Designing a minibinder against a TauD/TfdA-like domain-containing protein

Our target is a TauD/TfdA-like domain-containing protein, with this sequence: MNIEELPGVGAEITGVDLRRLTEHEFENIRTAYAEHGVIFFRDQELTERDHIRFAERWAPINVNRFFAAHPEHPQIAMVVKEKDQRDNIGGGWHTDHSYDVEPAMGSILVARDLPETGGDTFFASMCRAYDALDEDMKTRLKDMRAVHSAHHIFGTGRETYYNTTDAGGNRIGNAAAADVLEDVTHPIVITHPLSGKKALYVNPAFTTGIVGMAQEESKELLSTLYAHAMQQEFAHRFKWQPGSVAFWDNRATWHWALNDYHGQRRVMHRITLEGCALH

We start from this minibinder: SEEVKKVKEEFIEKILNDEDFFYHLKKGDPVPGVSPIFAGPTEKDIKKAIKFYLQQLASLHDLLSEDVKISEEELDELVEEAFKKVKKKLAE

Every structure and binding effect we discuss is predicted by computer, and none has been measured.

We begin with valine in place of the binder's Ser35, in a loop, and tryptophan in place of Phe52, in helix 3. The complex is predicted to form far less readily, so the starting design remains our template, the best design so far. Serine hydrogen-bonds to the backbone of the target's Pro204, which valine's side chain cannot do, and the binder shifts. Tryptophan keeps phenylalanine's target partners, Pro204, Tyr226 and Met230, so the lost bond is a plausible cause, though the added bulk may also matter.

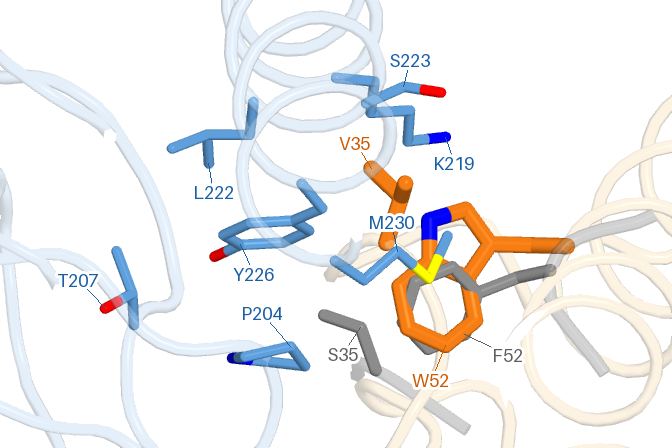
Trp52 and Val35 near target Pro204, Tyr226 and Met230, with old side chains gray, new ones orange and target residues blue. The close-ups each come from a single predicted structure, whose polar contacts are dashed; the text counts only contacts that most of the models share.

Next, take tyrosine in place of His24, in helix 2, and glutamine in place of Ile37, in the loop. This binder is predicted to stick worse than the template. Position 24 trades the target's Tyr161 for Arg158. Glutamine stays against target Lys219 and Leu222 and adds a backbone hydrogen bond to the lysine, but loses Thr208. That patch may prefer isoleucine's branched hydrocarbon.

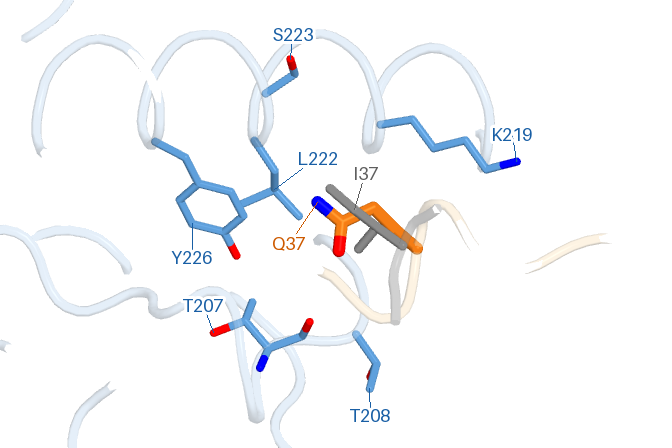
Glutamine in place of Ile37, beside target Thr208, Lys219 and Leu222.

With glutamine in place of Asp45 and leucine in place of Gln56, both in helix 3, the binder is expected to engage less tightly. Position 45 gives up its salt bridge to the target's Lys219. Leucine still lies against target Met230 and Trp256, but has no amide to hydrogen-bond with the backbone of Trp93. Either polar loss could be responsible.

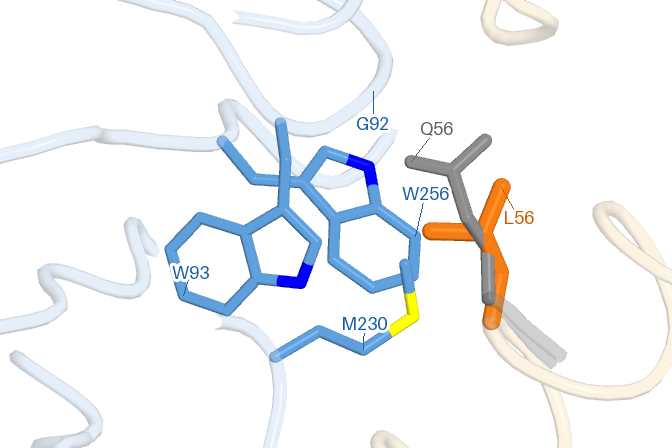
Leucine in place of Gln56, with target Trp93, Met230 and Trp256.

Now we put isoleucine in place of Ser35 and tyrosine in place of Phe52, and the modelled complex forms far less readily. Tyrosine preserves the ring's contacts, while isoleucine rests on the target's Tyr226 and abandons Pro204. Once again, a large setback accompanies the loss of serine's hydrogen bond and a bigger ring at 52.

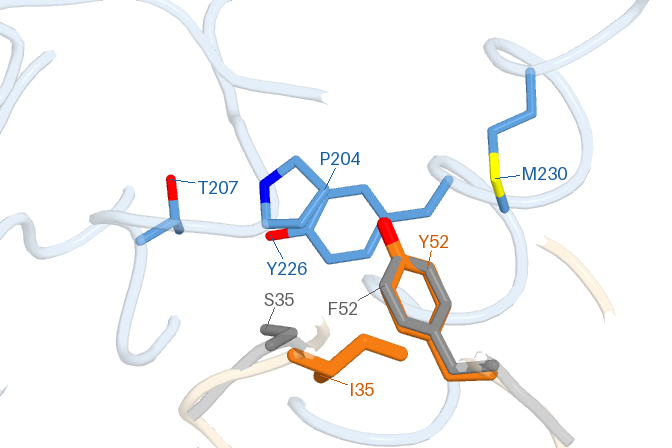
Tyr52 and Ile35 replacing phenylalanine and serine, near target Pro204, Tyr226 and Met230.

The binder bearing proline in place of Ser59 and isoleucine in place of Leu60, at the end of helix 3, is predicted to stick far worse. In the template, serine hydrogen-bonds to the target's Trp93, and leucine meets its Phe122, Trp256 and Leu258. The variant cannot be placed reliably, so its contacts are unknown. Proline lacks the hydroxyl and may also distort the helix.

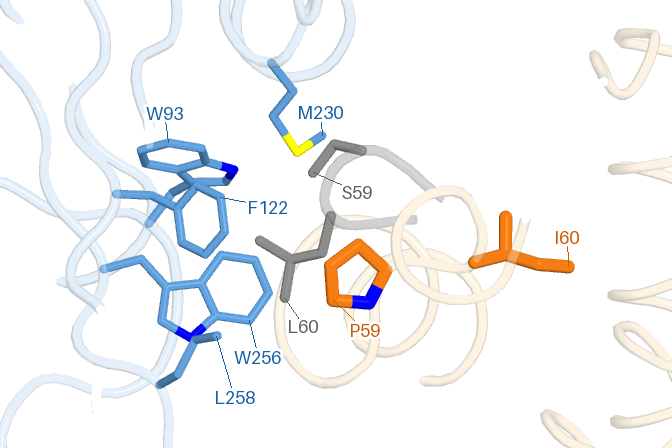
The Pro59 and Ile60 substitutions laid onto the template's pose, near target Trp93, Phe122 and Trp256.

With histidine in place of Phe52 and valine in place of Leu60, the binder is predicted to engage more tightly, and both substitutions enter the template. Histidine retains only the target's Pro204. The shorter valine keeps leucine's partners and adds target Trp93. Nearby, the binder's Ala58 and Ser59 gain backbone hydrogen bonds to target Gln232, and its Asp62 gains a salt bridge to target Arg237. Valine may let this helix end settle better, although the step does not separate the two substitutions.

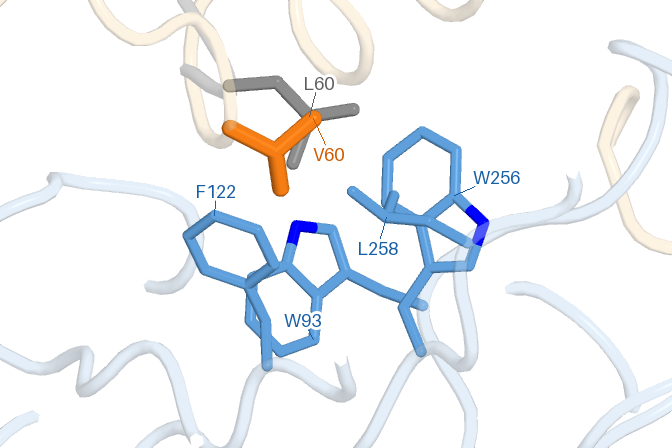
Valine in place of Leu60, among target Trp93, Phe122, Trp256 and Leu258.

On this new template, phenylalanine in place of the loop's Pro36 and lysine in place of Asp45 give a complex predicted to form far less readily. Proline touches the target's His152 and Thr208, whereas phenylalanine keeps only Thr208, and the binder moves. Lysine turns an attraction to target Lys219 into a meeting of positive charges. Both shape and charge may contribute.

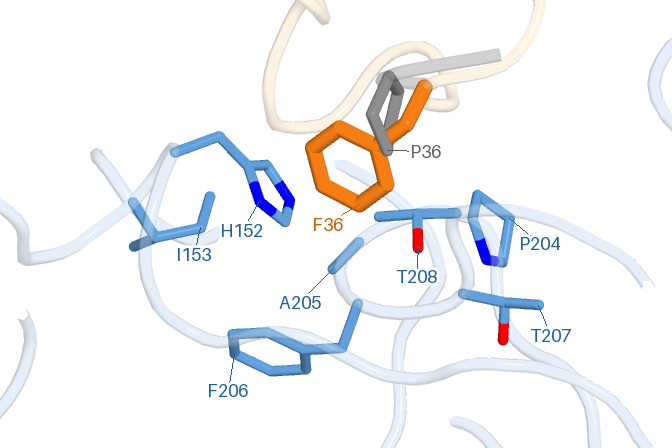
Phenylalanine in place of Pro36, near target His152 and Thr208.

Consider glutamate in place of both Lys14, in helix 1, and Leu57, in helix 3. This binder is expected to stick far worse than the template. Lys14 has no lasting contact with the target, Leu57 only grazes the target's Trp256, and the variant has no trustworthy bound structure. The contacts do not explain this result, though the new charges might unsettle the binder's own fold.

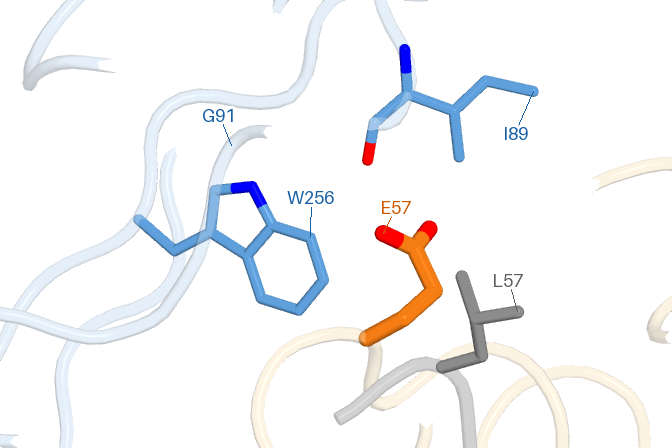
Glutamate in place of Leu57, overlaid on the template's pose near target Ile89, Gly91 and Trp256.

With phenylalanine in place of Glu19, in helix 2, and asparagine in place of His52, the modelled binder engages far less tightly. Position 19 exchanges a salt bridge with the target's Arg86 for packing against Tyr161. Asparagine leaves target Pro204 and merely brushes Ser223. The binder shifts and its Ser35 lets go of Pro204 too, so a ring at 52 may help hold this region together.

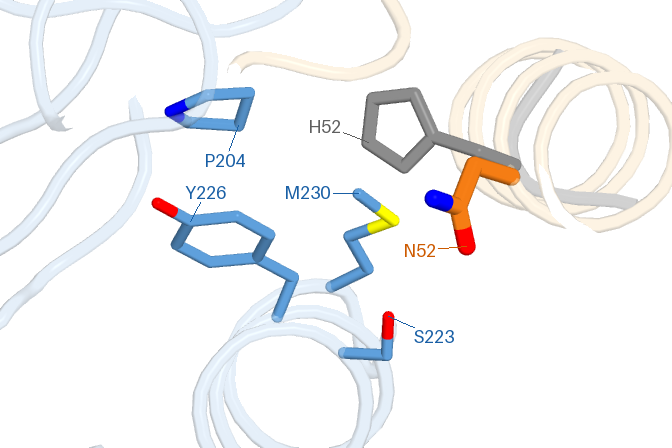
Asparagine in place of His52, with target Pro204, Ser223, Tyr226 and Met230.

When we put tyrosine in place of Pro36 and leucine in place of Val60, the complex is predicted to form far less readily. Tyrosine keeps proline's partners, but the pose changes. Leucine loses the target's Trp93, and the links from binder Ala58, Ser59 and Asp62 to target Gln232 and Arg237 that arrived with valine disappear. This supports our reading of valine, though tyrosine may share the blame.

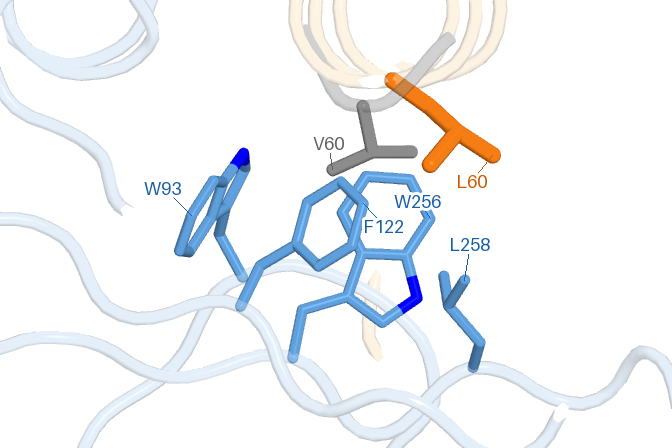
Leucine in place of Val60, among target Trp93, Phe122, Trp256 and Leu258.

The binder bearing leucine in place of Phe21, in helix 2, and phenylalanine in place of His52 is predicted to stick better, and it becomes the template. Phenylalanine regains the target's Tyr226 and Met230 alongside Pro204, a largely nonpolar surface that should suit it. Position 21 makes no persistent target contact with either side chain, though it could act indirectly. Meanwhile, binder Asp20 gains a hydrogen bond to target Tyr161, and binder Asp45 loses its salt bridge.

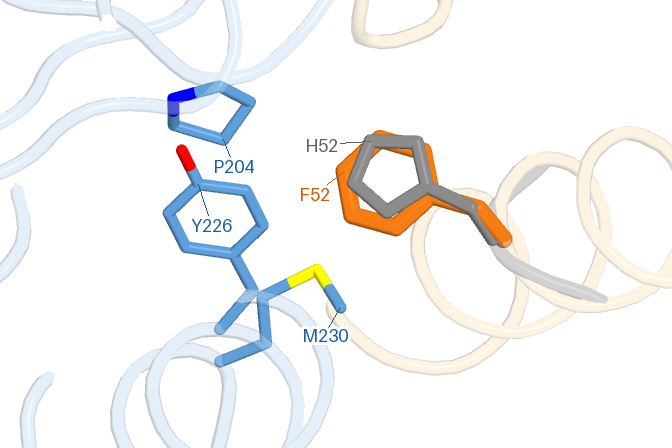
Phenylalanine in place of His52, beside target Pro204, Tyr226 and Met230.

With serine in place of Val31 and glutamine in place of Asp62, both in loops, the binder is expected to engage less tightly. Neither residue at 31 holds the target steadily. Neutral glutamine cannot keep the salt bridge to the target's Arg237 and only skims Gln232, which also loses its backbone bonds with binder Ala58 and Ser59. The charge may help anchor this end of the interface.

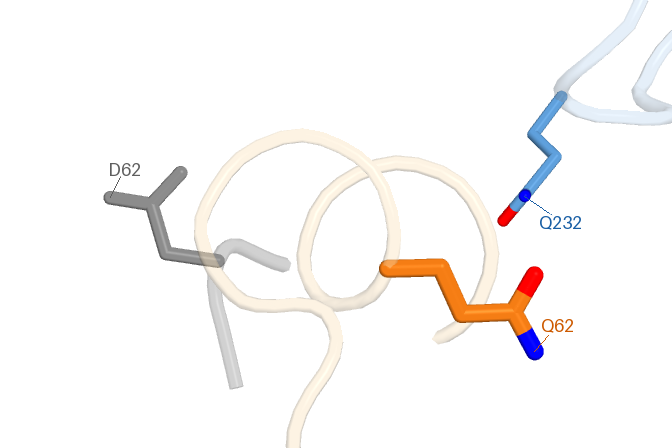
Glutamine in place of Asp62 near target Gln232, with the old binder laid onto the new pose.

This step pairs serine in place of Val31 with alanine in place of Val60, and the computed complex forms less readily. Alanine still reaches the target's Phe122 and Trp256 but misses Trp93, and the binder repositions. Alanine may be too small. However, this step and the previous one share Ser31, which could be hurting both.

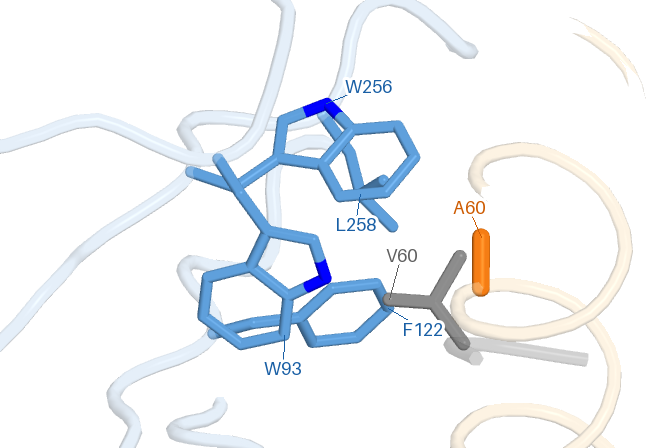
Alanine in place of Val60, with target Trp93, Phe122 and Trp256.

Now take glutamate in place of Gln55, in helix 3, and alanine in place of Leu64, in the following loop. The binder is predicted to stick worse. Glutamine's packing against the target's Met230 dwindles to a light touch, perhaps because a charge suits that nonpolar neighbour poorly. Alanine also loses leucine's faint contact with target Gln232.

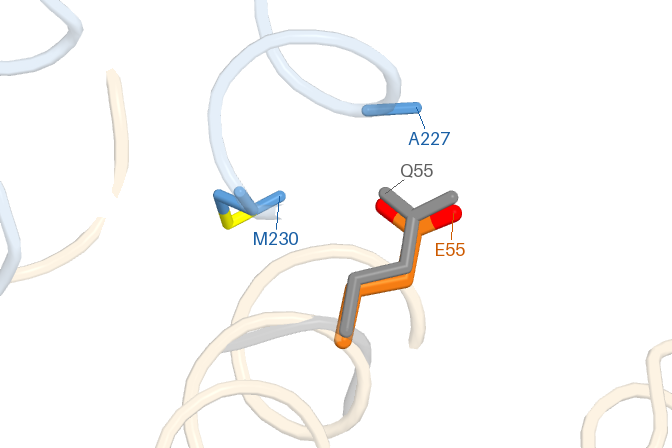
Glutamate in place of Gln55, near target Ala227 and Met230.

With leucine in place of Pro36 and methionine in place of Gln55, the binder is predicted to engage far less tightly. Both keep their old partners, while leucine adds the target's Phe206 and Thr208 and methionine adds Ala227. These gains do not explain the outcome. Elsewhere, binder Pro32 leaves target Tyr161 and binder Ile37 leaves Thr208, which suggests a disturbed loop.

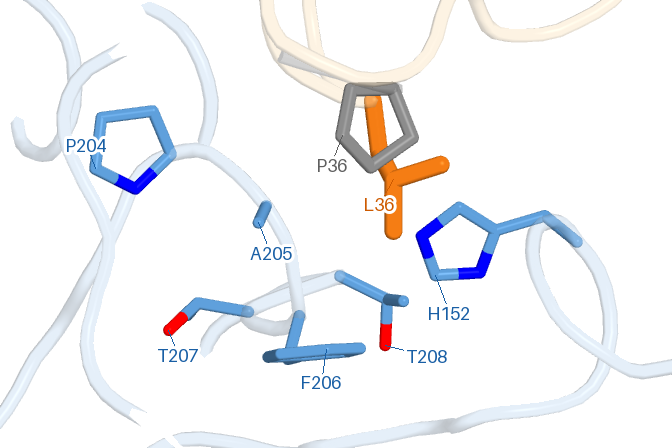
Leucine in place of Pro36, beside target His152, Phe206 and Thr208.

Upon putting tryptophan in place of the loop's Phe38 and glutamine in place of Asp45, we see the modelled complex form far less readily. Phenylalanine lies against the target's Ser223, but tryptophan finds no stable partner. The binder shifts, and its Asp20 and Pro32 come off target Tyr161. Position 45 hardly meets the target before or after, so the larger ring seems the likelier cause.

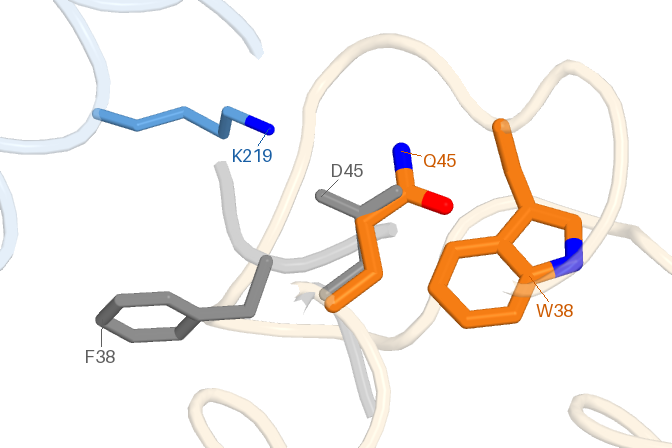
The Trp38 and Gln45 substitutions with target Lys219, the old binder laid onto the new pose.

The binder bearing tyrosine in place of His24 and serine in place of Pro36 is predicted to stick worse than the template. Tyrosine again swaps the target's Tyr161 for Arg158, now with a hydrogen bond. Serine keeps target His152 and adds hydrogen bonds to the backbones of Pro204 and Thr207, but binder Pro32 loses Tyr161. The new bonds may not repay the loss of that packing and of proline's rigidity.

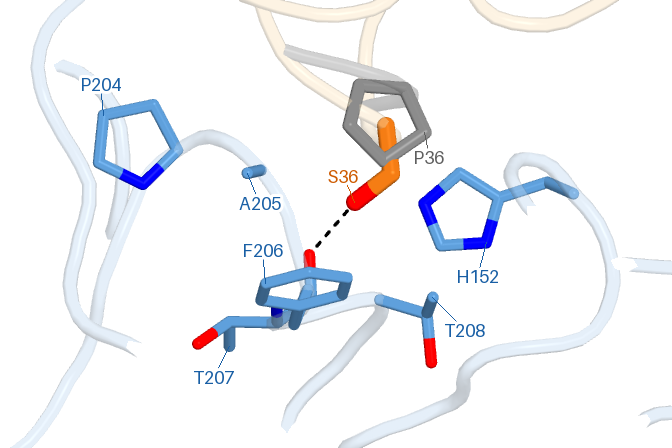
Serine in place of Pro36, near target His152, Pro204 and Thr207.

Our best design therefore carries leucine in place of Phe21 and valine in place of Leu60, with Phe52 restored. It is predicted to bind far better than the starting design, with a confidently modelled interface.

Here is its sequence: SEEVKKVKEEFIEKILNDEDLFYHLKKGDPVPGVSPIFAGPTEKDIKKAIKFYLQQLASVHDLLSEDVKISEEELDELVEEAFKKVKKKLAE

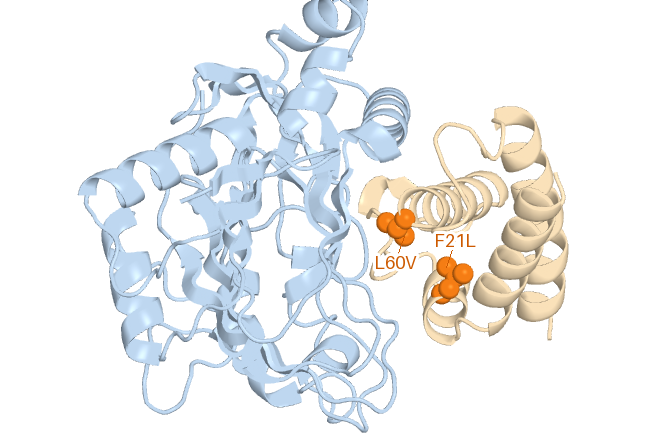
The whole final complex, with the target pale blue, the binder pale orange and the changed side chains, Leu21 and Val60, as orange spheres.

So what does this target want? Since the substitutions came in pairs, each preference is an inference. Along the binder's helix 3, the predictions favor phenylalanine at 52 against target Pro204, Tyr226 and Met230, and a compact valine at 60 against target Trp93, Phe122 and Trp256. Between them, they favor neutral polar residues: Gln55 resting on target Met230, and Gln56 and Ser59 hydrogen-bonding to target Trp93. Just beyond, they favor backbone bonds to target Gln232 and a negative charge at 62 facing target Arg237.

In the binder's loop, the predictions favor serine at 35 for the target's Pro204 backbone, a rigid proline at 36, and hydrophobic Ile37 and Phe38. They also favor keeping binder Asp20, His24 and Pro32 around target Tyr161. They argue against bulkier residues at 35, 36 and 38, proline at 59, and a positive charge facing target Lys219. Above all, they favor keeping the loop and the helix end seated, since extra contacts at one position can come with losses at others.